# Editing a nanobody against the ribonuclease P protein

The nanobody covered a stretch of exposed β-sheet on the ribonuclease P protein component from Bacillota, along with the helices and loops beside it. This surface mixed hydrophobic and aromatic side chains with many lysines and arginines.

Target sequence: MFELPRRRMLKRRNDFQRVYRKGRSLANRYFVLYVFESEELAGRVGFAAGKKLGCAVKRNRVKRLLRESYRLHQQELRPGVALLLVGRQAMLDVKCPVVEKAFISLGRKAGIFKKD

Starting nanobody: EVQLLESGGGEVQPGGSLRLSCAASGFTFEDYAMSWYRQAPGKQREWVSIIDLEDFTFYAESVKGRFTISRDNAKNTLYLQMSSLRAEDTAVYYCARRAIGRGGWSPGAMDYWGQGTLVTVKP

Backbone model:
């Protein structure tokens, strides 16, 4: 089951900004990952694409690619974190498999996955 | 070696404008969030503004609407456009780089600082 319910999304501007403000960040070529340790916001996720990426169609495509990568791996995430994924210019020229691999790689570096 | 060098400070009348620059070298500039802080005489250093890797910006309430942070990744330069300057804006302004894997804009999240540039708003 890979559904991503709306209640799992960062909806309020204040919550989105709290993850930006207090979360630690790591980046690769394709996106920035913010990780915020919080019981209040645990399990929440947000996706962003800045105006520099171009028109709304391009920005929405970038957010969709990030959402899909998150959605496919959400069961592997450890509890207690809120995430924000912010797309970068290089995402405009790639497809889901590239973004998914980049998400797994950066997530491991950020320590967001469950351990065995 | 990482270097951050501020410039553009000076004296200005109330209501005036200044543009500060921070020339960065020794690192991949576009991969770091960059920030401005200021320190008035006898006071603690306070956060002014931050810009992230994708140009999302945040401002202290005291400067919101009057200051604009920006970056030019091709020139490895951070900017602070200051307008509607007031006496309480008088301070030494510092450019700072946020460490990878850190969050927020506390001074402890910054791993390199410039030497500062003085802004004086005349009474």

Every structure and binding outcome here came from computation, not experiment. Residues are numbered sequentially along each chain, without an antibody numbering scheme.

At the start, the binder's acidic D31, E54 and D55 formed salt bridges with target R88 or K52, while its F56 and F58 lay against target Y20. Its CDR3 loop made backbone hydrogen bonds with target R21 and S25. Each candidate was made from, and compared with, the best design so far, called the parent.

## Candidate 1: E54Q+F58Y+G101Q

Carrying E54Q+F58Y+G101Q, the binder formed a predicted interaction that roughly matched the parent's. Binder Q54 gave up the salt bridge to target R88 and rested against V32, Y34 and V86, while the binder's ring at 58 shifted from target Q17 and Y20 to R21. Binder Q101 kept its backbone bond to target S25, touched L26, and hydrogen-bonded to R24 and the K109 backbone, but binder R102 lost its own bond to S25. Gains and losses may have cancelled, and the parent stayed.

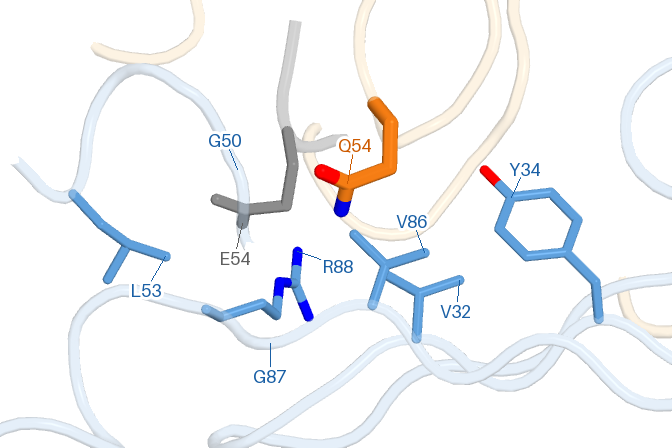
E54Q is shown with the old side chain in gray, the new one in orange, and target residues including V32, Y34, V86 and R88 in blue. Only one of the repeated predictions is pictured each time, with dashes for its possible hydrogen bonds; the discussion ignores those that don't recur across predictions.

## Candidate 2: I100Y

The predicted binding outcome for I100Y, set against the parent, was a gain. The isoleucine in CDR3 had only grazed target S25, whereas tyrosine lay against target L26 and hydrogen-bonded to the A27 backbone. Binder D52 also settled against target Y34. A ring tipped with a hydroxyl probably suited a strand offering both a greasy side chain and polar backbone groups. This candidate became the parent.

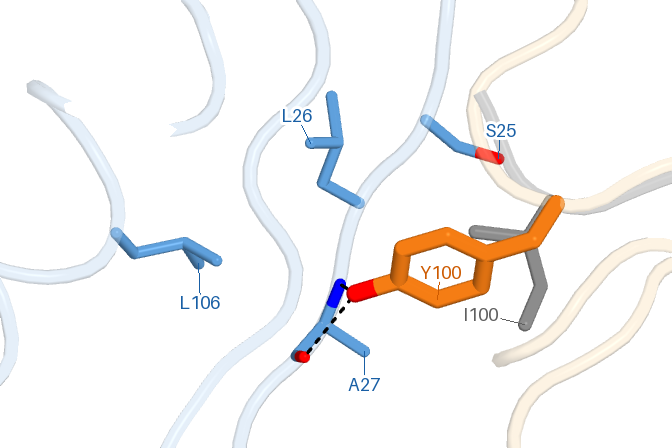
I100Y is shown beside target S25, L26, A27 and L106.

## Candidate 3: D52F+E54A

With D52F+E54A, the binder was expected to bind far less avidly. In the parent's CDR2, D52 had hydrogen-bonded to target Y34, and E54 had touched target V32 and V86 while pairing with K52 and R88. The candidate could not be placed reliably. Removing acidic groups from a site facing basic residues was a plausible cost, as was the added bulk at 52.

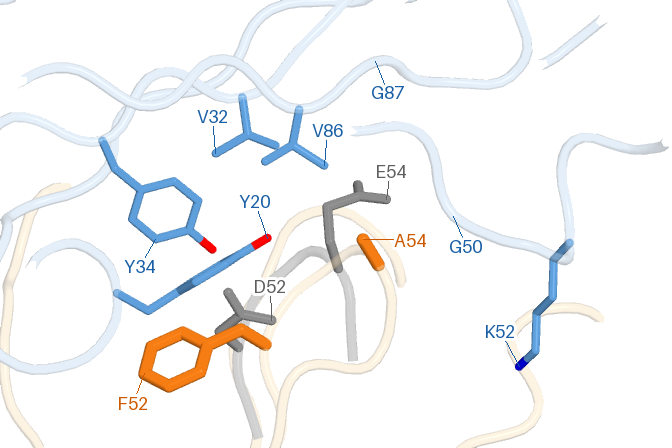
D52F+E54A is shown among target Y20, V32, Y34, K52 and V86.

## Candidate 4: G101T+G104D+W105F

Carrying G101T+G104D+W105F, the binder formed a far weaker modelled interaction than the parent. Binder G101 had bonded to the target S25 backbone, G104 had brushed target R21 and G23, and W105 had leaned on R21. No dependable arrangement emerged afterwards. Glycine permits backbone turns that other residues resist, so CDR3 may have been distorted, though no edit was isolated.

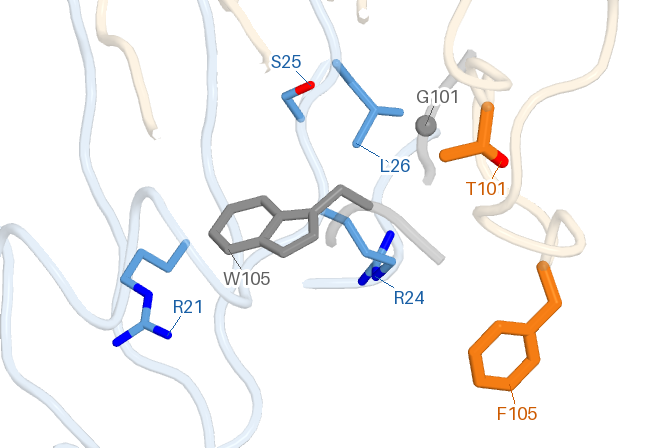
G101T and W105F are laid onto the parent's pose near target R21, R24, S25 and L26.

## Candidate 5: G101Y

For G101Y, the computed result relative to the parent was a large loss. The glycine had paired with target S25 backbone to backbone, and the tyrosine variant had no trustworthy placement. Since glutamine had been accommodated here in candidate 1, the likely difficulty was the ring's rigid bulk rather than a strict need for glycine.

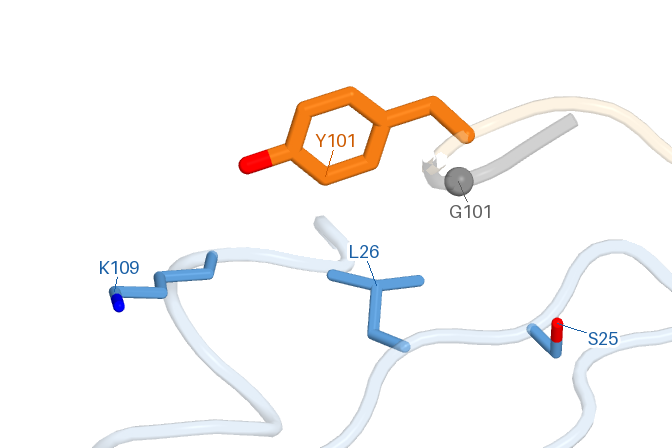
G101Y is shown with target S25, L26 and K109.

## Candidate 6: R102Y

With R102Y, the binder was predicted to hold the target much less tightly. Both arginine and tyrosine at this CDR3 position only skimmed target G23, R24 and S25, so the contacts did not explain the drop.

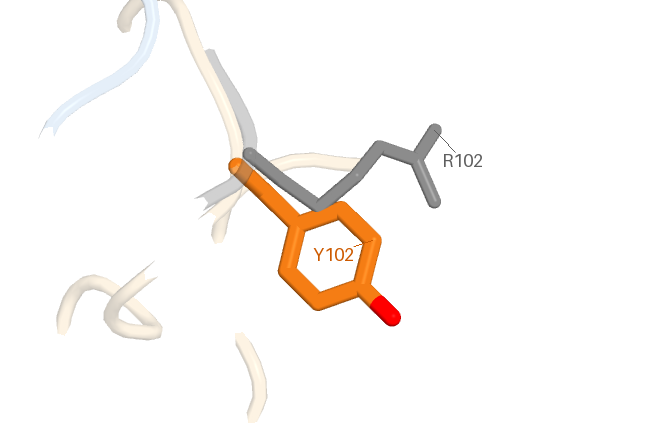
R102Y is shown with no target residue near enough to draw.

## Candidate 7: G103Y

The binder carrying G103Y had a far weaker computed interaction than the parent. Its glycine had sat at the fringe of target K22, G23 and R24, where a helix gives way to a strand. The new contacts were uncertain, but the loop may have lacked the room or flexibility for a ring.

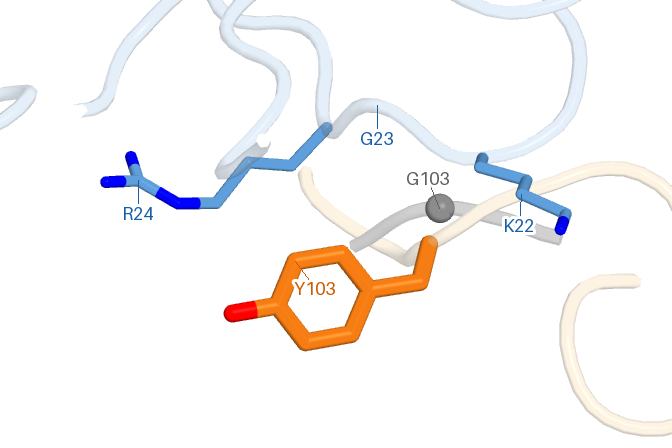
G103Y is shown next to target K22, G23 and R24.

## Candidate 8: Y100F

Against the parent, Y100F brought a large loss in predicted binding. Phenylalanine retained the ring that had met target L26 but lacked the hydroxyl able to bond to the A27 backbone, and the complex was no longer modelled with confidence. This single edit suggested that the hydroxyl mattered greatly in this parent.

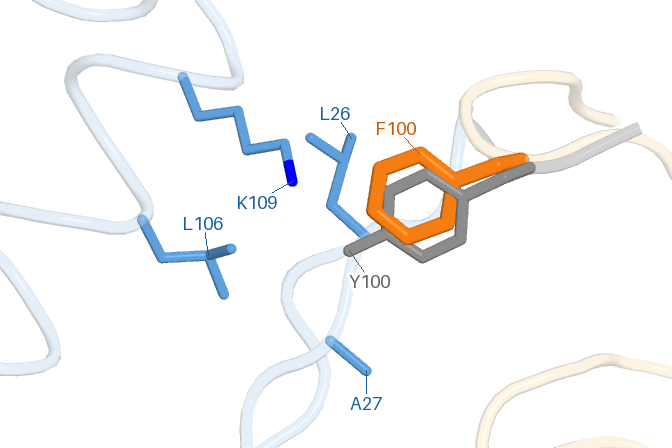
Y100F is shown beside target L26, A27, L106 and K109.

## Candidate 9: E30D+R102N

With E30D+R102N, the binder was expected to bind much less avidly. Binder position 30, in CDR1, lost its backbone hydrogen bond to target R88, and binder N102 made only glancing contact with target S25. Binder D52 also eased away from target Y34. These losses may have contributed, but the edits could not be separated.

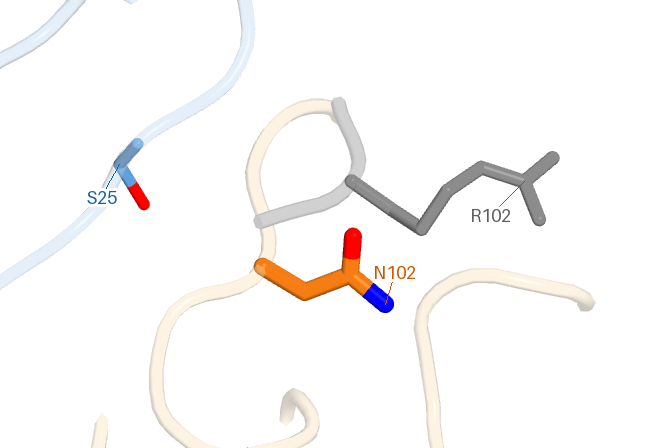
R102N is shown near target S25.

## Candidate 10: D31Y+R102S

Carrying D31Y+R102S, the binder formed a far stronger predicted interaction than the parent. Binder position 31 traded its salt bridge with target R88 for a ring against A27 and N28 and a hydrogen bond to the R29 backbone. Binder S102 paired with the target S25 backbone, which arginine had scarcely reached, and binder L53 gained a backbone bond to target R88. Either wider coverage or closer strand pairing could have helped. Both edits entered the new parent.

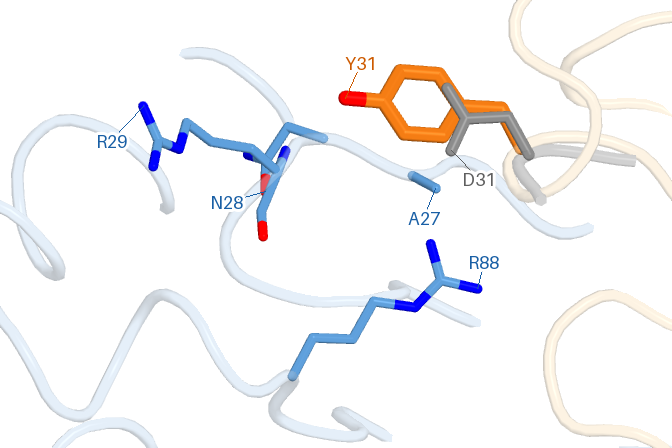
D31Y is shown with target A27, N28, R29 and R88.

## Candidate 11: Y31T+F56E+F58V

The computed outcome for Y31T+F56E+F58V, compared with the parent, was a heavy loss. The edits removed the binder's rings from target A27 and N28, from Y20 and from R21, respectively, leaving no credible bound arrangement. Smaller or charged replacements probably could not cover those surfaces as aromatics had.

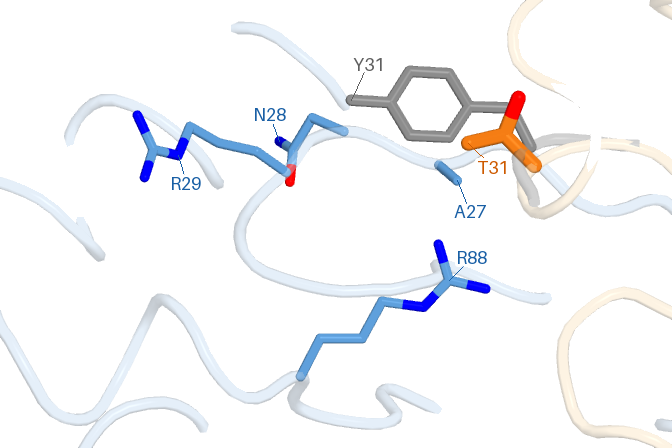
Y31T is laid onto the parent's pose beside target A27, N28, R29 and R88.

## Candidate 12: Y31H+Y100L

With Y31H+Y100L, the modelled grip on the target was far weaker. The binder's tyrosines had covered target L26 through N28 and bonded to the backbones of R29 and A27. Their replacements could not be positioned reliably, perhaps because neither had tyrosine's reach or its hydroxyl.

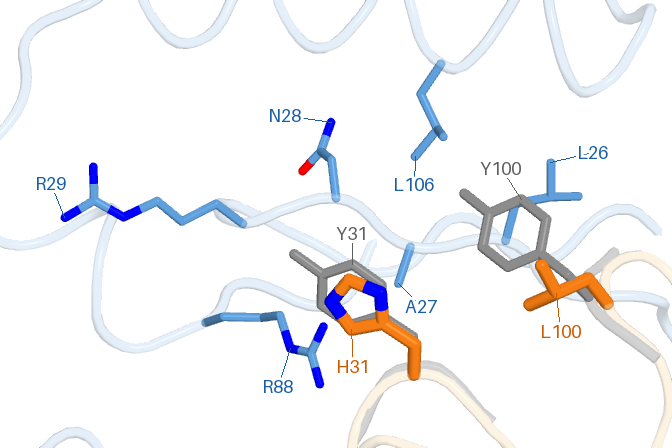
Y31H+Y100L is shown along target L26, A27, N28 and R29.

## Candidate 13: D52Y+F56W+F58I

Carrying D52Y+F56W+F58I, the binder made a much weaker predicted interaction than the parent. Yet binder Y52 met target Y20, R21 and Y34 and bonded to the Y20 and R21 backbones. Binder W56 extended beyond target Y20 to F16 and L84, I58 stayed on target R21, and binder Y31 gained target R88. Binder L53, however, lost its contact with target S25 and its bond to R88. The contacts did not readily explain so large a loss, though bigger rings may have crowded CDR2.

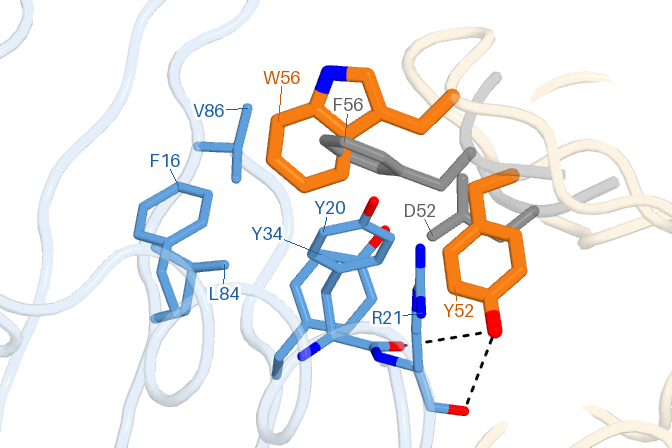
D52Y and F56W are shown among target F16, Y20, R21, Y34 and L84.

## Candidate 14: Y31D+Y100A

For Y31D+Y100A, the predicted outcome against the parent was a loss. Binder D31 still touched target A27 and recovered the R88 salt bridge, but gave up N28 and R29. Binder A100 left target L26 and A27 and merely brushed S25, while binder L53 lost target S25 and R88. The restored salt bridge may explain why this fell less than candidate 12.

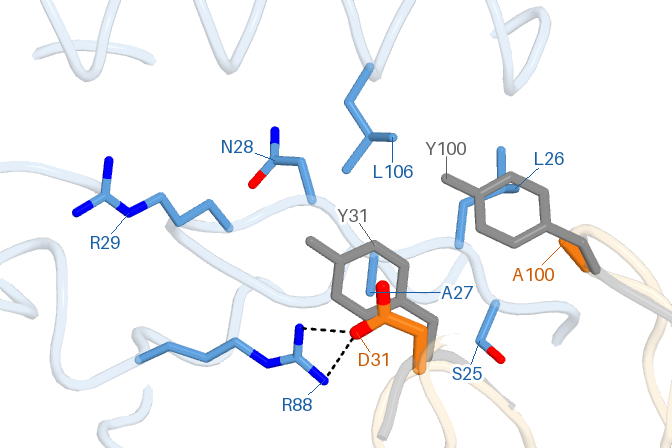
Y31D+Y100A is shown with target S25 through R29 and R88.

## Candidate 15: A33H+D52L+W105F

With A33H+D52L+W105F, the binder was expected to bind more avidly. Binder H33 hydrogen-bonded to target S25, where alanine had made no lasting contact. Binder L52 replaced a hydrogen bond to target Y34 with nonpolar contact against Y20 and Y34, and binder F105 stayed on target R21.

Binder E54, F56 and F58 gained contact with target R88, V86 and Q17, respectively. Meanwhile, binder Y31 lost its bond to target R29, and binder L53 lost target S25 and R88. Leucine may have fitted the target's tyrosines better than the larger rings tried earlier, but no edit earned the credit alone. All three were carried forward.

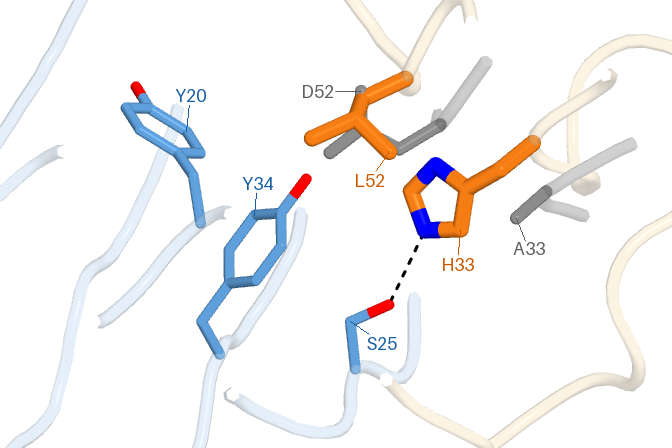
A33H and D52L are shown beside target Y20, S25 and Y34.

## Candidate 16: Y100L+G104T

Carrying Y100L+G104T, the binder formed a far weaker computed interaction than the parent. Binder T104, replacing a loosely engaged glycine, leaned on target R21 and bonded to the Y20 and G23 backbones. Binder L100, however, lost target L26 and A27 and only grazed S25. The new contacts apparently could not offset the missing tyrosine, or the threonine carried a cost of its own.

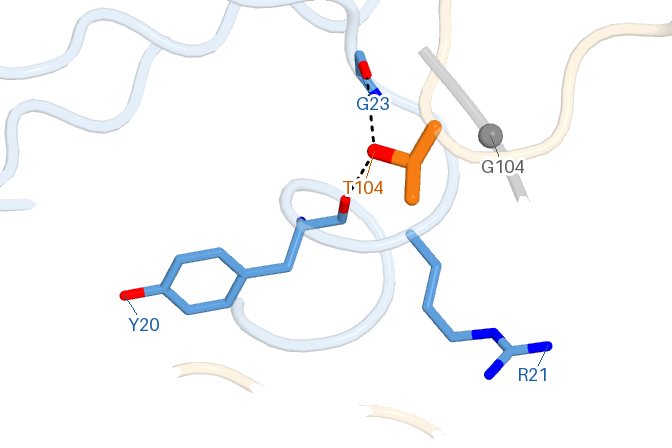
G104T is shown near target Y20, R21 and G23.

## What the target wants from a binder

Candidate 15 was the best design, with far stronger predicted binding than the start. It carried D31Y+A33H+D52L+I100Y+R102S+W105F and had a confidently modelled interface.

Final nanobody: EVQLLESGGGEVQPGGSLRLSCAASGFTFEYYHMSWYRQAPGKQREWVSIILLEDFTFYAESVKGRFTISRDNAKNTLYLQMSSLRAEDTAVYYCARRAYGSGGFSPGAMDYWGQGTLVTVKP

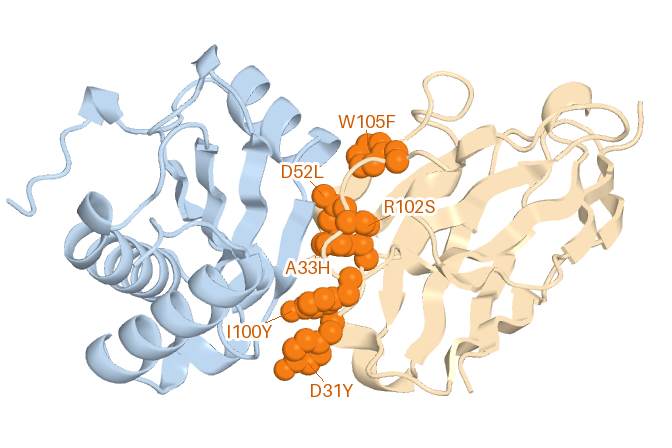
The final complex is shown with the target in pale blue, the binder in pale orange and the changed side chains as orange spheres.

The predictions favored a binder that followed the target from S25 to N28. Tyrosine at binder position 100 had the clearest support, from single edits, and met target L26 and the A27 backbone. Binder Y31 extended that coverage, the backbones of G101 and S102 paired with target S25, and binder H33 and R98 supplied further hydrogen bonds to it.

Nearby, they favored moderately sized hydrophobic side chains, with binder L52, L53, F56, F58 and F105 covering target Y20, R21, V32, Y34 and V86. Acidic binder E54 and D55 complemented target R88 and K52, and the binder's E30 backbone also held R88. These choices were tested only in combinations or left unchanged, so their individual worth was less certain.

The predictions argued against replacing binder Y100, putting tyrosine at 101 through 103, or making combined edits that stripped the aromatic contacts or placed a ring at 52. Extra contacts alone did not ensure stronger predicted binding.